Client: A lone tryptophan borders a leucine-rich site on my target, an acyl-CoA synthetase/acetyltransferase from Enterobacterales.

The target sequence is: MSQRGLEALLRPKSIAVIGASDKVGRAGTTMMKNLLSGGFNGPVFPVNPTRNSVSGVFTYPSIDKLPQVPDLAIICTHHRRNLELLEQLGQSGCKAVIVLSAQSEQFQAIKTLCQQYHIRLLGPNSLGLLAPWQGLNASFSPLPVKKRQIGIYLTISSSS

My starting minibinder is: MDFKNLPKYIVEYKLRDDKGDESILPMSDNYLDEKGNVINEYESDDIEKDLKKYITEIKVIPQ

Here is the predicted structure of the unmutated complex.
């Protein structure tokens, strides 16, 4: 994997939300709210084929209509669209993608497409990415930090 | 994804990259089948191997 893909994933300067929504209970709704409230400084490109706006931001009907190649794309649509969207994102030159959900039967095909297009993949089954130092909240957590903060920490030494 | 189906566990991977910047990657691990068979081989594929070297903490949060 290239260093460009790692930078695009961990320090994105622009983010596309594929399947952005205003409907309660959808992943794209939570993702848009978290991104816009989290202090992310770069442009956020909502992609929705039928809506003109989401969360007060103009939408784009499709990936090929985006004004620039996003550093990071977040796929929030139904899992049946995963492979078609990864193909389009790869052809566009997008270098980092978060996949929130997939059927287990798709896992190998998703990995193969990402390897073919040199896409840095986070997922499937990712709940997003948090980078508080840059104000990035690109996540959906069904239960944010409350009284279920008790967990098991496993410390892994990194090379220094 | 339907948010009515909560994951059984959330696994948070904290990374510290070569620039010293920290990121948190929350992942779901709710793909145990009804018979209790482990599907977590897909969990190992959720984090690319070259990212694993940056992991400094793993926190498992039960629901």
């Amino acid at each position: 994997m290239s260093q460009r893909g790692l930078e695009a994933l961990l320090r994105p300067k622009s983010i596309a939300v594929i399947g952005a929504s205003d409907k309660v209970g959808r992943a794209g709704t939570t993702m848009m709210k978290n991104l816009l409230s989290g202090g992310f400084n770069g442009p956020v490109f909502p992609v929705n084929p039928t809506r003109n706006s989401v969360s007060g931001v103009f939408t784009y009907p499709s990936i090929d209509k985006l004004p620039q190649v996003p550093d990071l794309a977040i796929i929030c649509t139904h899992h049946r669209r995963n492979l078609e969207l990864l193909e389009q994102l790869g052809q566009s030159g997008c270098k980092a993608v978060i996949v929130l959900s997939a059927q287990s039967e798709q896992f190998q095909a998703i990995k193969t497409l990402c390897q073919q297009y040199h896409i840095r993949l986070l997922g499937p089954n990712s709940l997003g990415l948090l980078a508080p130092w840059q104000g990035l909240n690109a996540s959906f957590s069904p239960l944010p930090v409350k009284k279920r903060q008790i967990g098991i920490y496993l410390t892994i030494s990194s090379s220094s | 994804m339907d948010f009515k189906n909560l994951p059984k566990y959330i696994v948070e991977y904290k990374l510290r990259d070569d620039k010293g910047d920290e990121s948190i990657l929350p992942m779901s691990d709710n793909y145990l089948d009804e018979k209790g068979n482990v599907i977590n081989e897909y969990e190992s594929d959720d984090i690319e191997k070259d990212l694993k070297k940056y992991i400094t903490e793993i926190k498992v949060i039960p629901q």

Consultant: The structures here are generated by a model, and every effect on binding is computed from them, not measured. The binder's second strand pairs with the target backbone at Leu127 and Leu130, while charged binder residues meet the target's Glu7, Arg11, Lys111 and Arg120. Each variant is compared with the parent sequence, meaning the best design so far.

Client: Binder Leu25 rests against target Leu122 and Leu129. What happens with glutamate in place of Leu25?

Consultant: It is predicted to weaken binding greatly, and no reliable pose emerges. A charge between those leucines would probably lose its water without finding a partner.

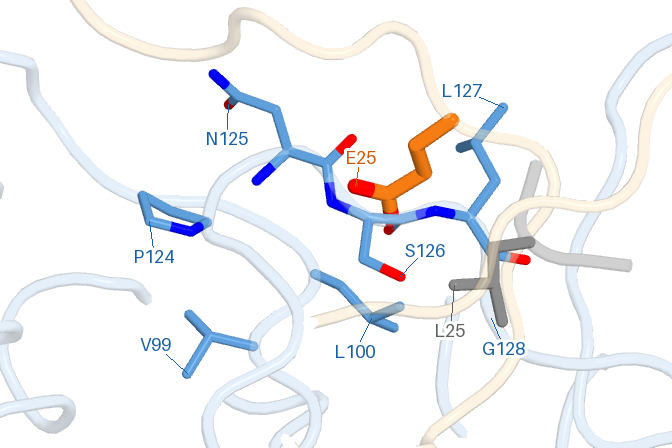
Glutamate in place of Leu25, overlaid on the parent pose near target Asn125 and Leu127, with the old side chain gray, the new one orange and the target blue. Each close-up shows one of several predicted models, with close polar atoms joined by dashes; the description keeps to bonds found in a majority of the models.

Client: And lysine in place of Leu25, with leucine in place of Ile58? That isoleucine pairs with target Leu154 through the backbone and touches Ile156.

Consultant: The pair is predicted to be very damaging. The binder's placement becomes uncertain, perhaps again from burying a charge, though either replacement could contribute.

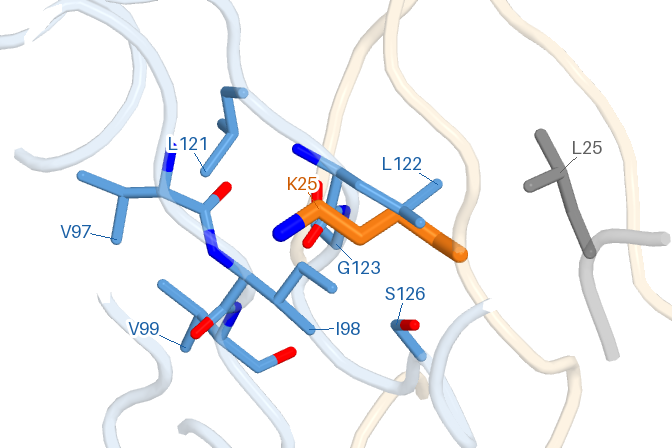
Lysine in place of Leu25, overlaid near target Leu121 and Leu122.

Client: What about lysine in place of Pro26 and isoleucine in place of Val60? The proline lies against target Leu127 and Gly128, with a backbone bond to the former; the valine's backbone bonds to target Ile152.

Consultant: Together they are predicted to strengthen binding, and both enter the parent sequence. In a shifted pose, Lys26 makes backbone hydrogen bonds with target Ser126, Leu127 and Gly128, touches Leu127 and Leu130, and bonds to Ser141. Ile60 has no steady contact. Proline lacks an amide hydrogen, so replacing it may improve strand pairing, but neither replacement is tested alone.

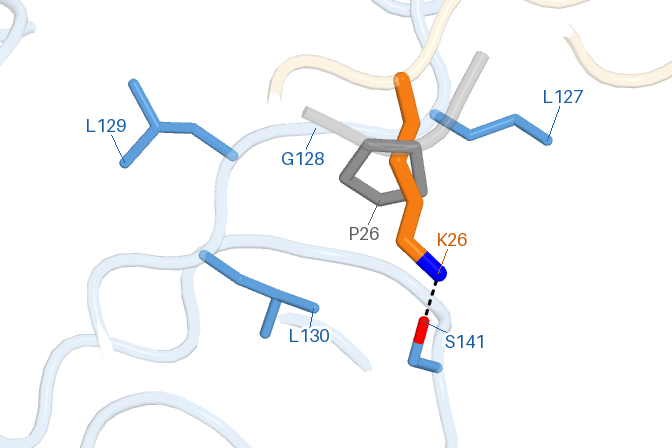
Lysine in place of Pro26, with target Leu127, Gly128, Leu130 and Ser141.

Client: Binder Lys59 leans on target Tyr153. How does arginine in place of Lys59 fare?

Consultant: It is predicted to be tolerated, with no real gain, so lysine stays. Arginine only grazes target Ile152, suggesting that this position contributes little.

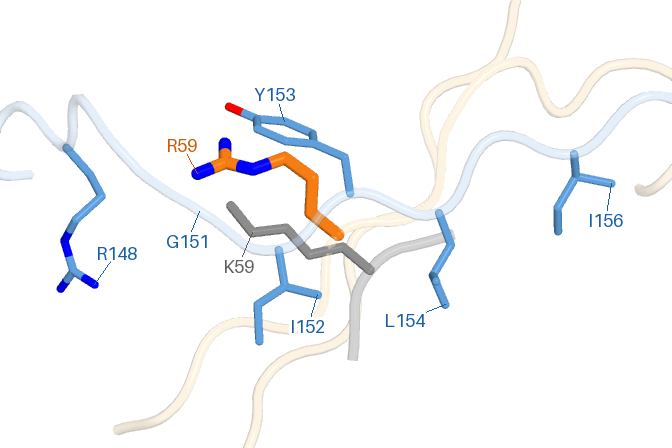
Arginine in place of Lys59, near target Ile152 and Tyr153.

Client: What of phenylalanine in place of Glu48, a helix residue that forms a salt bridge with target Arg120?

Consultant: This replacement is predicted to be advantageous and is carried forward. The pose shifts, bringing binder Leu51 against target Leu6. Phe48 itself has no steady partner here, so the benefit may come indirectly, from how the helix settles.

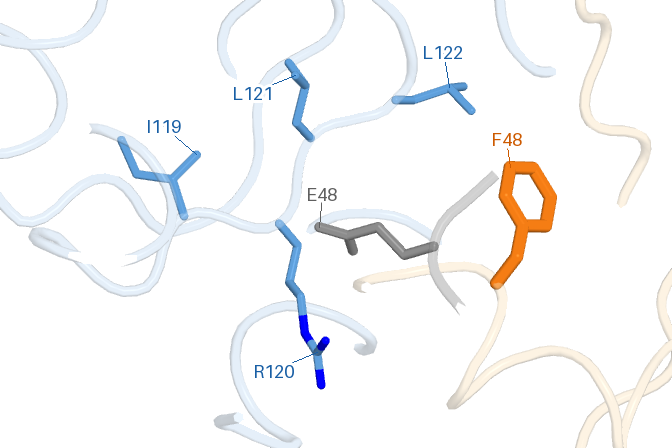
Phenylalanine in place of Glu48, near target Arg120 and Leu122.

Client: Binder Ser23 brushes target Leu10, Leu130, Ala131 and Trp133. What does aspartate in place of Ser23 do?

Consultant: It is predicted to weaken binding sharply, leaving no dependable pose. These largely nonpolar surroundings probably disfavor a charge, and aspartate is also a poor strand former.

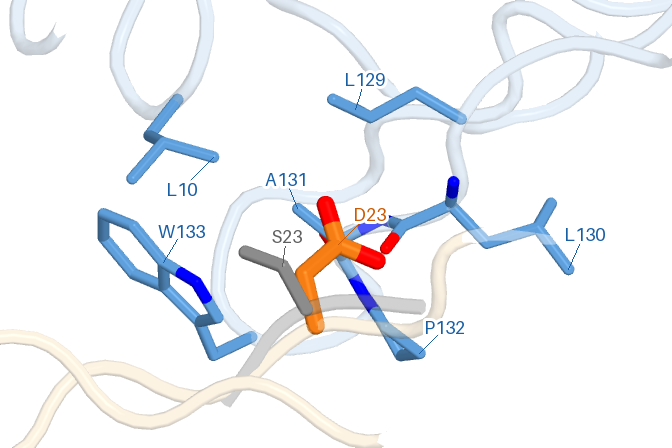
Aspartate in place of Ser23, overlaid near target Leu10, Ala131 and Trp133.

Client: And phenylalanine in place of Lys14, which sits on the first strand with no steady target contact?

Consultant: That is predicted to strengthen binding, and it joins the parent sequence. The ring only skims target Tyr153, but the pose shifts. Binder Ser23 settles against target Ala131, and binder Ser28 bonds to the backbone of target Ser126, which loses its contacts with binder Lys26 and Met27. The gain may reflect this rearrangement, since the ring's own contact explains little.

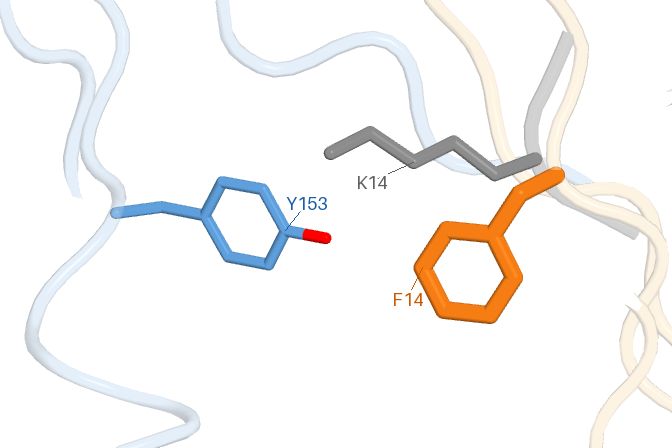
Phenylalanine in place of Lys14, beside target Tyr153.

Client: Suppose we have asparagine in place of Ile10 and alanine in place of Ser23. The old residues touch target Leu127 and Ala131, respectively.

Consultant: That variant is predicted to be very damaging. Both contacts persist, but others go, including binder Glu41 against target Phe107. A polar asparagine may suit Leu127 poorly, although the pair cannot separate that from the alanine's effect.

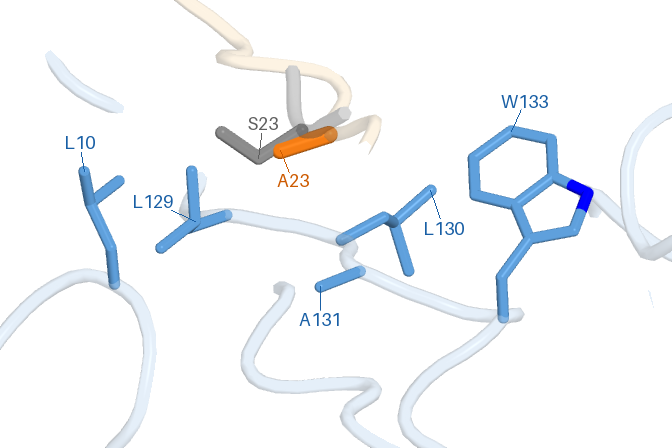
Alanine in place of Ser23, with target Leu130, Ala131 and Trp133.

Client: How about tyrosine in place of Ser28 with glutamate in place of Phe48? The serine bonds to the target backbone at Asn125 and Ser126, and the phenylalanine now rests on target Leu122.

Consultant: Binding is predicted to weaken greatly. Tyr28 keeps the Asn125 bond and lies against target Leu100, Asn125, Ser126 and Leu127, while Glu48 regains target Arg120. However, the pose shifts, and binder Asp29, Glu41 and Tyr42 lose packing contacts. Those losses, or the missing phenylalanine, may outweigh the gains.

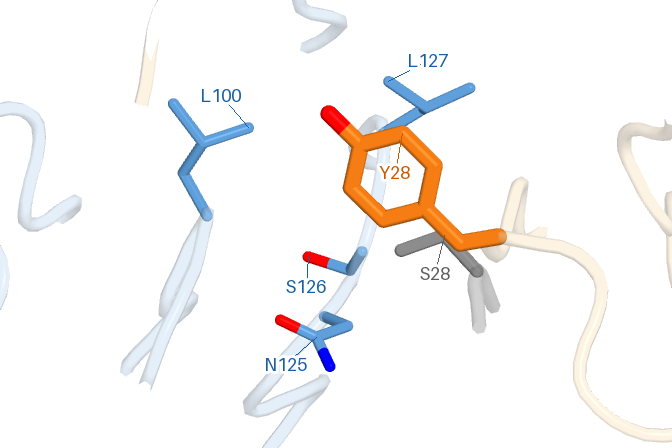
Tyrosine in place of Ser28, with target Leu100, Asn125, Ser126 and Leu127.

Client: Take asparagine in place of Ile10 again, beside target Leu127, now with glutamate in place of Asp46, which forms a salt bridge with target Lys111.

Consultant: The combination is predicted to be severely damaging. It yields no trustworthy pose, so contacts cannot show which replacement is responsible.

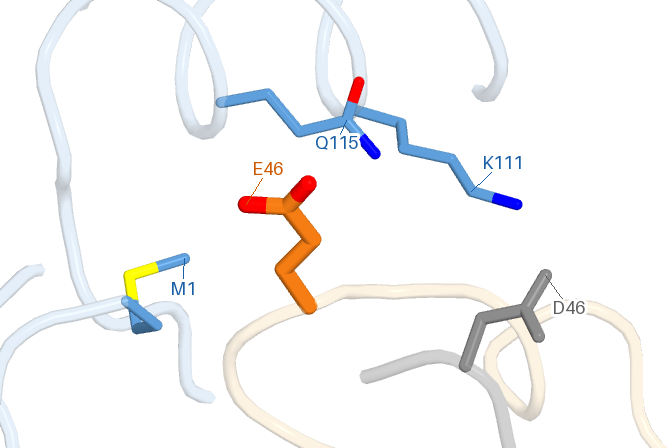
Glutamate in place of Asp46, overlaid near target Met1, Lys111 and Gln115.

Client: And glutamate in place of Asp46 alone, at that same salt bridge?

Consultant: Even alone, it is predicted to weaken binding greatly. The pose moves, and Glu46 loses target Lys111 and scarcely reaches Arg120. The charge is unchanged, so the bridge probably depends on aspartate's shorter reach.

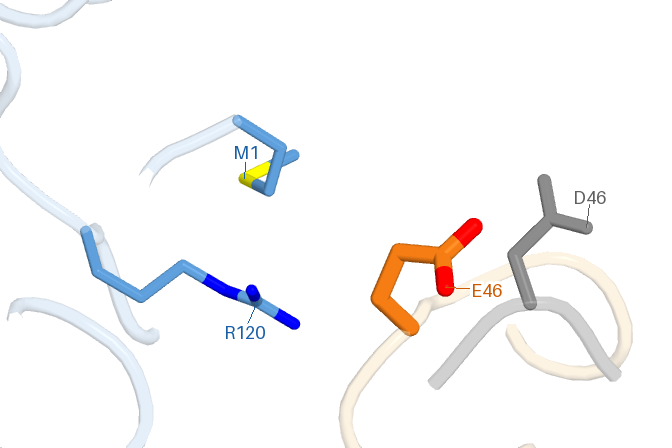
Glutamate in place of Asp46, with the parent overlaid on the new pose near target Met1 and Arg120.

Client: What about glutamate in place of Phe48 and phenylalanine in place of Leu51? The old residues contact target Leu122 and Leu6, respectively.

Consultant: This is predicted to be highly damaging. Phe51 reaches target Leu6 and Leu9, but Glu48 has no steady partner, and the shifted binder loses contacts at target Ala131 and Phe107. Giving up Phe48 plausibly contributes, while the effect of Phe51 alone is unknown.

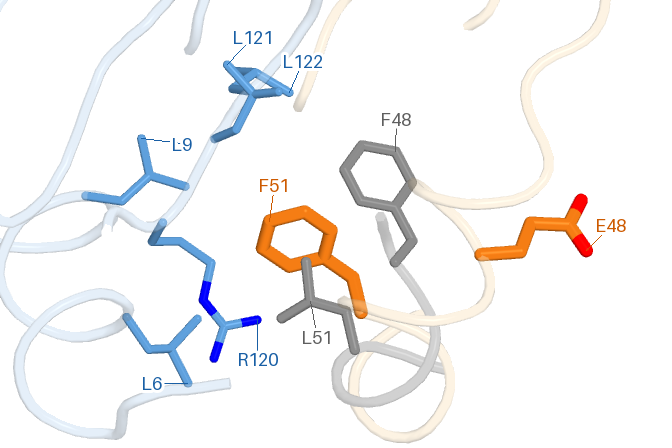
Phenylalanine in place of Leu51 and glutamate in place of Phe48, near target Leu6, Leu9 and Leu122.

Client: Back at target Leu122 and Leu129, what does lysine in place of Leu25 do by itself?

Consultant: It is predicted to weaken binding severely, with no reliable placement. Since either charge fares badly, this position appears to need a nonpolar side chain.

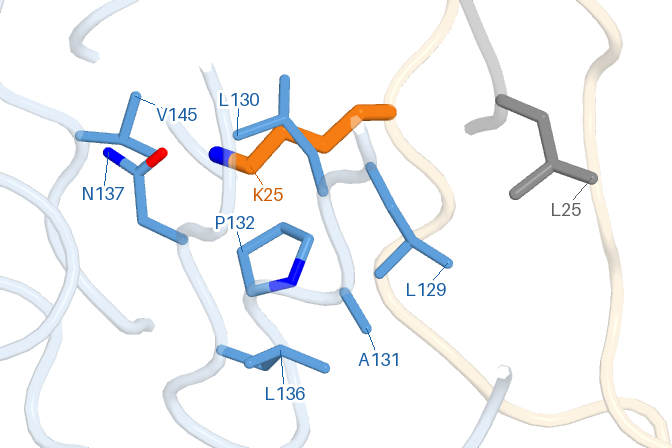
Lysine in place of Leu25, overlaid near target Leu129 and Leu130.

Client: Binder Asp45 pairs with target Lys111 in the starting design but has no steady partner now. What about glutamate in place of Asp45?

Consultant: The replacement is predicted to be tolerated, without improving on the parent sequence, so it is not kept. Glu45 also lacks a partner, and contacts around target Ser126 reshuffle. Extra length probably matters little where there is no bridge to disturb.

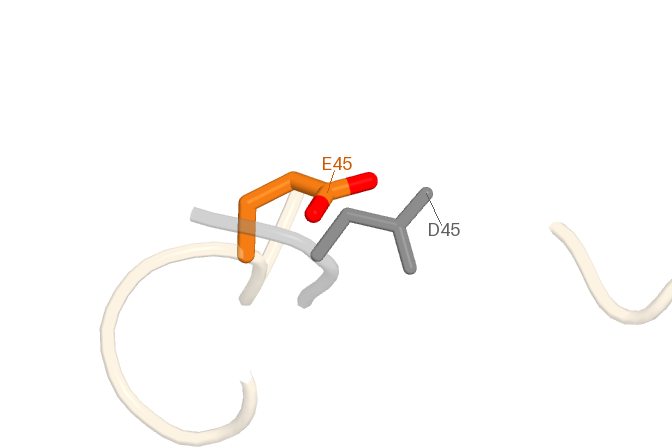
Glutamate in place of Asp45, with no target residue close enough to draw.

Client: And asparagine in place of Ile10 on its own, against target Leu127?

Consultant: It is predicted to be very damaging. Asn10 still touches Leu127, but the pose shifts and binder Asp29 no longer rests on target Asn125. Every variant containing Asn10 fares badly, suggesting that this contact needs to be hydrophobic.

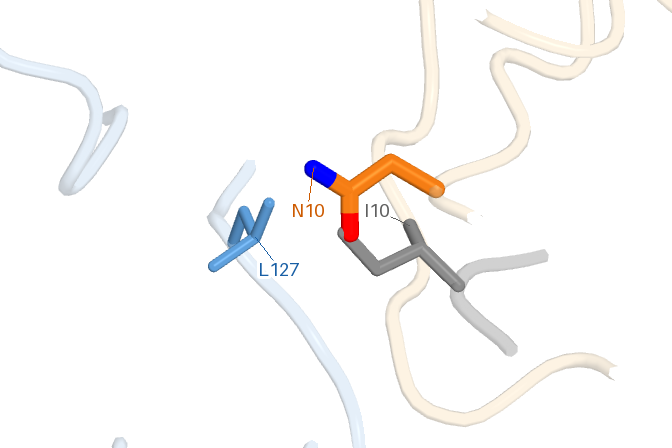
Asparagine in place of Ile10, beside target Leu127.

Client: Consider tyrosine in place of Leu25 with glycine in place of Lys26. The leucine touches target Leu122 and Leu129; the lysine pairs with the target backbone and lies along Leu127 and Leu130.

Consultant: Together they are predicted to weaken binding greatly, and no convincing pose appears. Tyrosine may be too bulky or polar, and glycine may loosen the strand, but their effects cannot be separated.

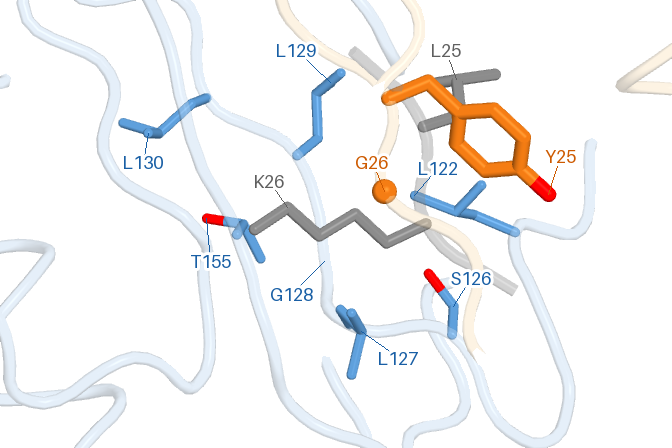
Glycine in place of Lys26 and tyrosine in place of Leu25, near target Leu122, Leu127 and Leu129.

Client: Binder Lys19 forms a salt bridge with target Glu7 and lies against the like-charged Arg11. What happens with threonine in place of Lys19?

Consultant: That is predicted to be severely damaging, and the pose becomes uncertain. Losing the bridge probably costs more than relieving the repulsion saves.

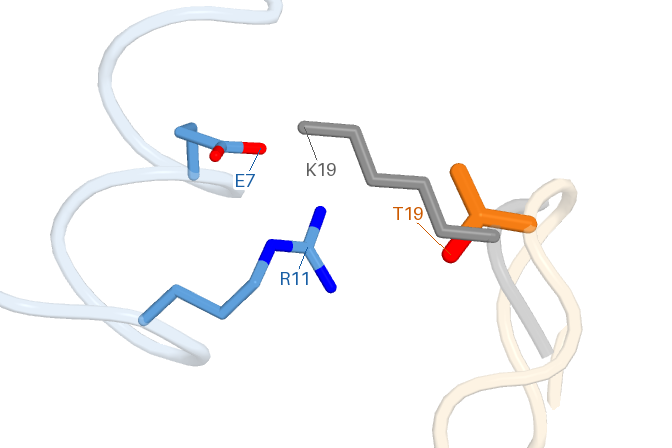
Threonine in place of Lys19, overlaid near target Glu7 and Arg11.

Client: What about aspartate in place of Glu41, a loop residue resting on target Phe107?

Consultant: Binding is predicted to weaken sharply. Asp41 makes no steady contact, and in the shifted pose binder Tyr42 also leaves Phe107. Glutamate's extra methylene probably helps seat this loop against the ring.

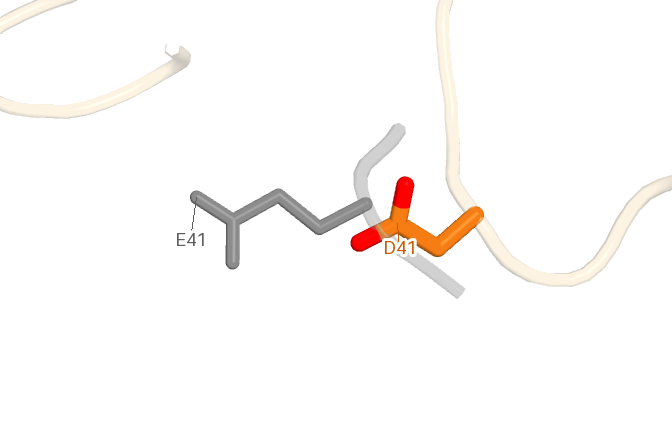
Aspartate in place of Glu41, with the parent overlaid on the new pose and no target residue close enough to draw.

Client: Which design comes out best overall?

Consultant: It carries lysine in place of Pro26, isoleucine in place of Val60, phenylalanine in place of Glu48 and phenylalanine in place of Lys14. Together these are predicted to strengthen binding greatly over the start, with a confidently modelled interface.

Its sequence is: MDFKNLPKYIVEYFLRDDKGDESILKMSDNYLDEKGNVINEYESDDIFKDLKKYITEIKIIPQ

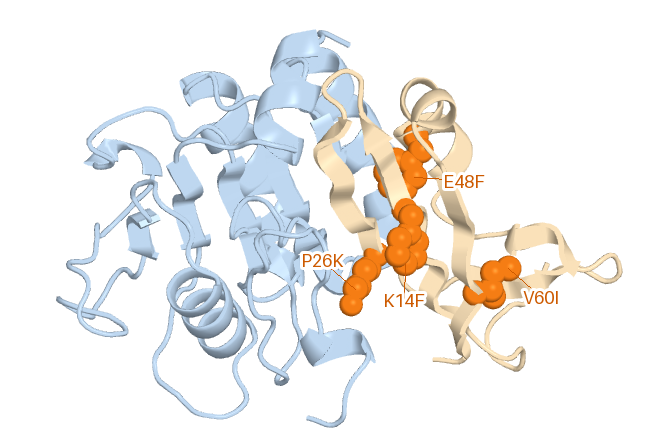
The final complex, with the target pale blue, the binder pale orange and side chains that differ from the start as orange spheres.

Client: So what does this target want from a binder?

Consultant: The predictions favor a binder strand and adjoining loop, positions 24 to 28, paired with the target backbone between Asn125 and Leu130. Hydrophobic side chains support it: binder Leu25 against target Leu122 and Leu129, and binder Ile10 against target Leu127. Lysine appears to suit position 26, though its predicted gain comes jointly with Ile60. Phenylalanine is favored at binder positions 14 and 48, perhaps partly through the pose, while binder Leu51 and Tyr54 cover target Leu6.

Around that core, the predictions favor matched charges of suitable reach: binder Lys19 with target Glu7, binder Asp17 and Asp21 with target Arg11, binder Glu43 and Asp46 with target Lys111, and binder Asp50 with target Arg120. In the binder, they argue against a charge at 25, aspartate at 23, asparagine at 10 and threonine at 19, and against lengthening Asp46 or shortening Glu41 even when the charge is preserved.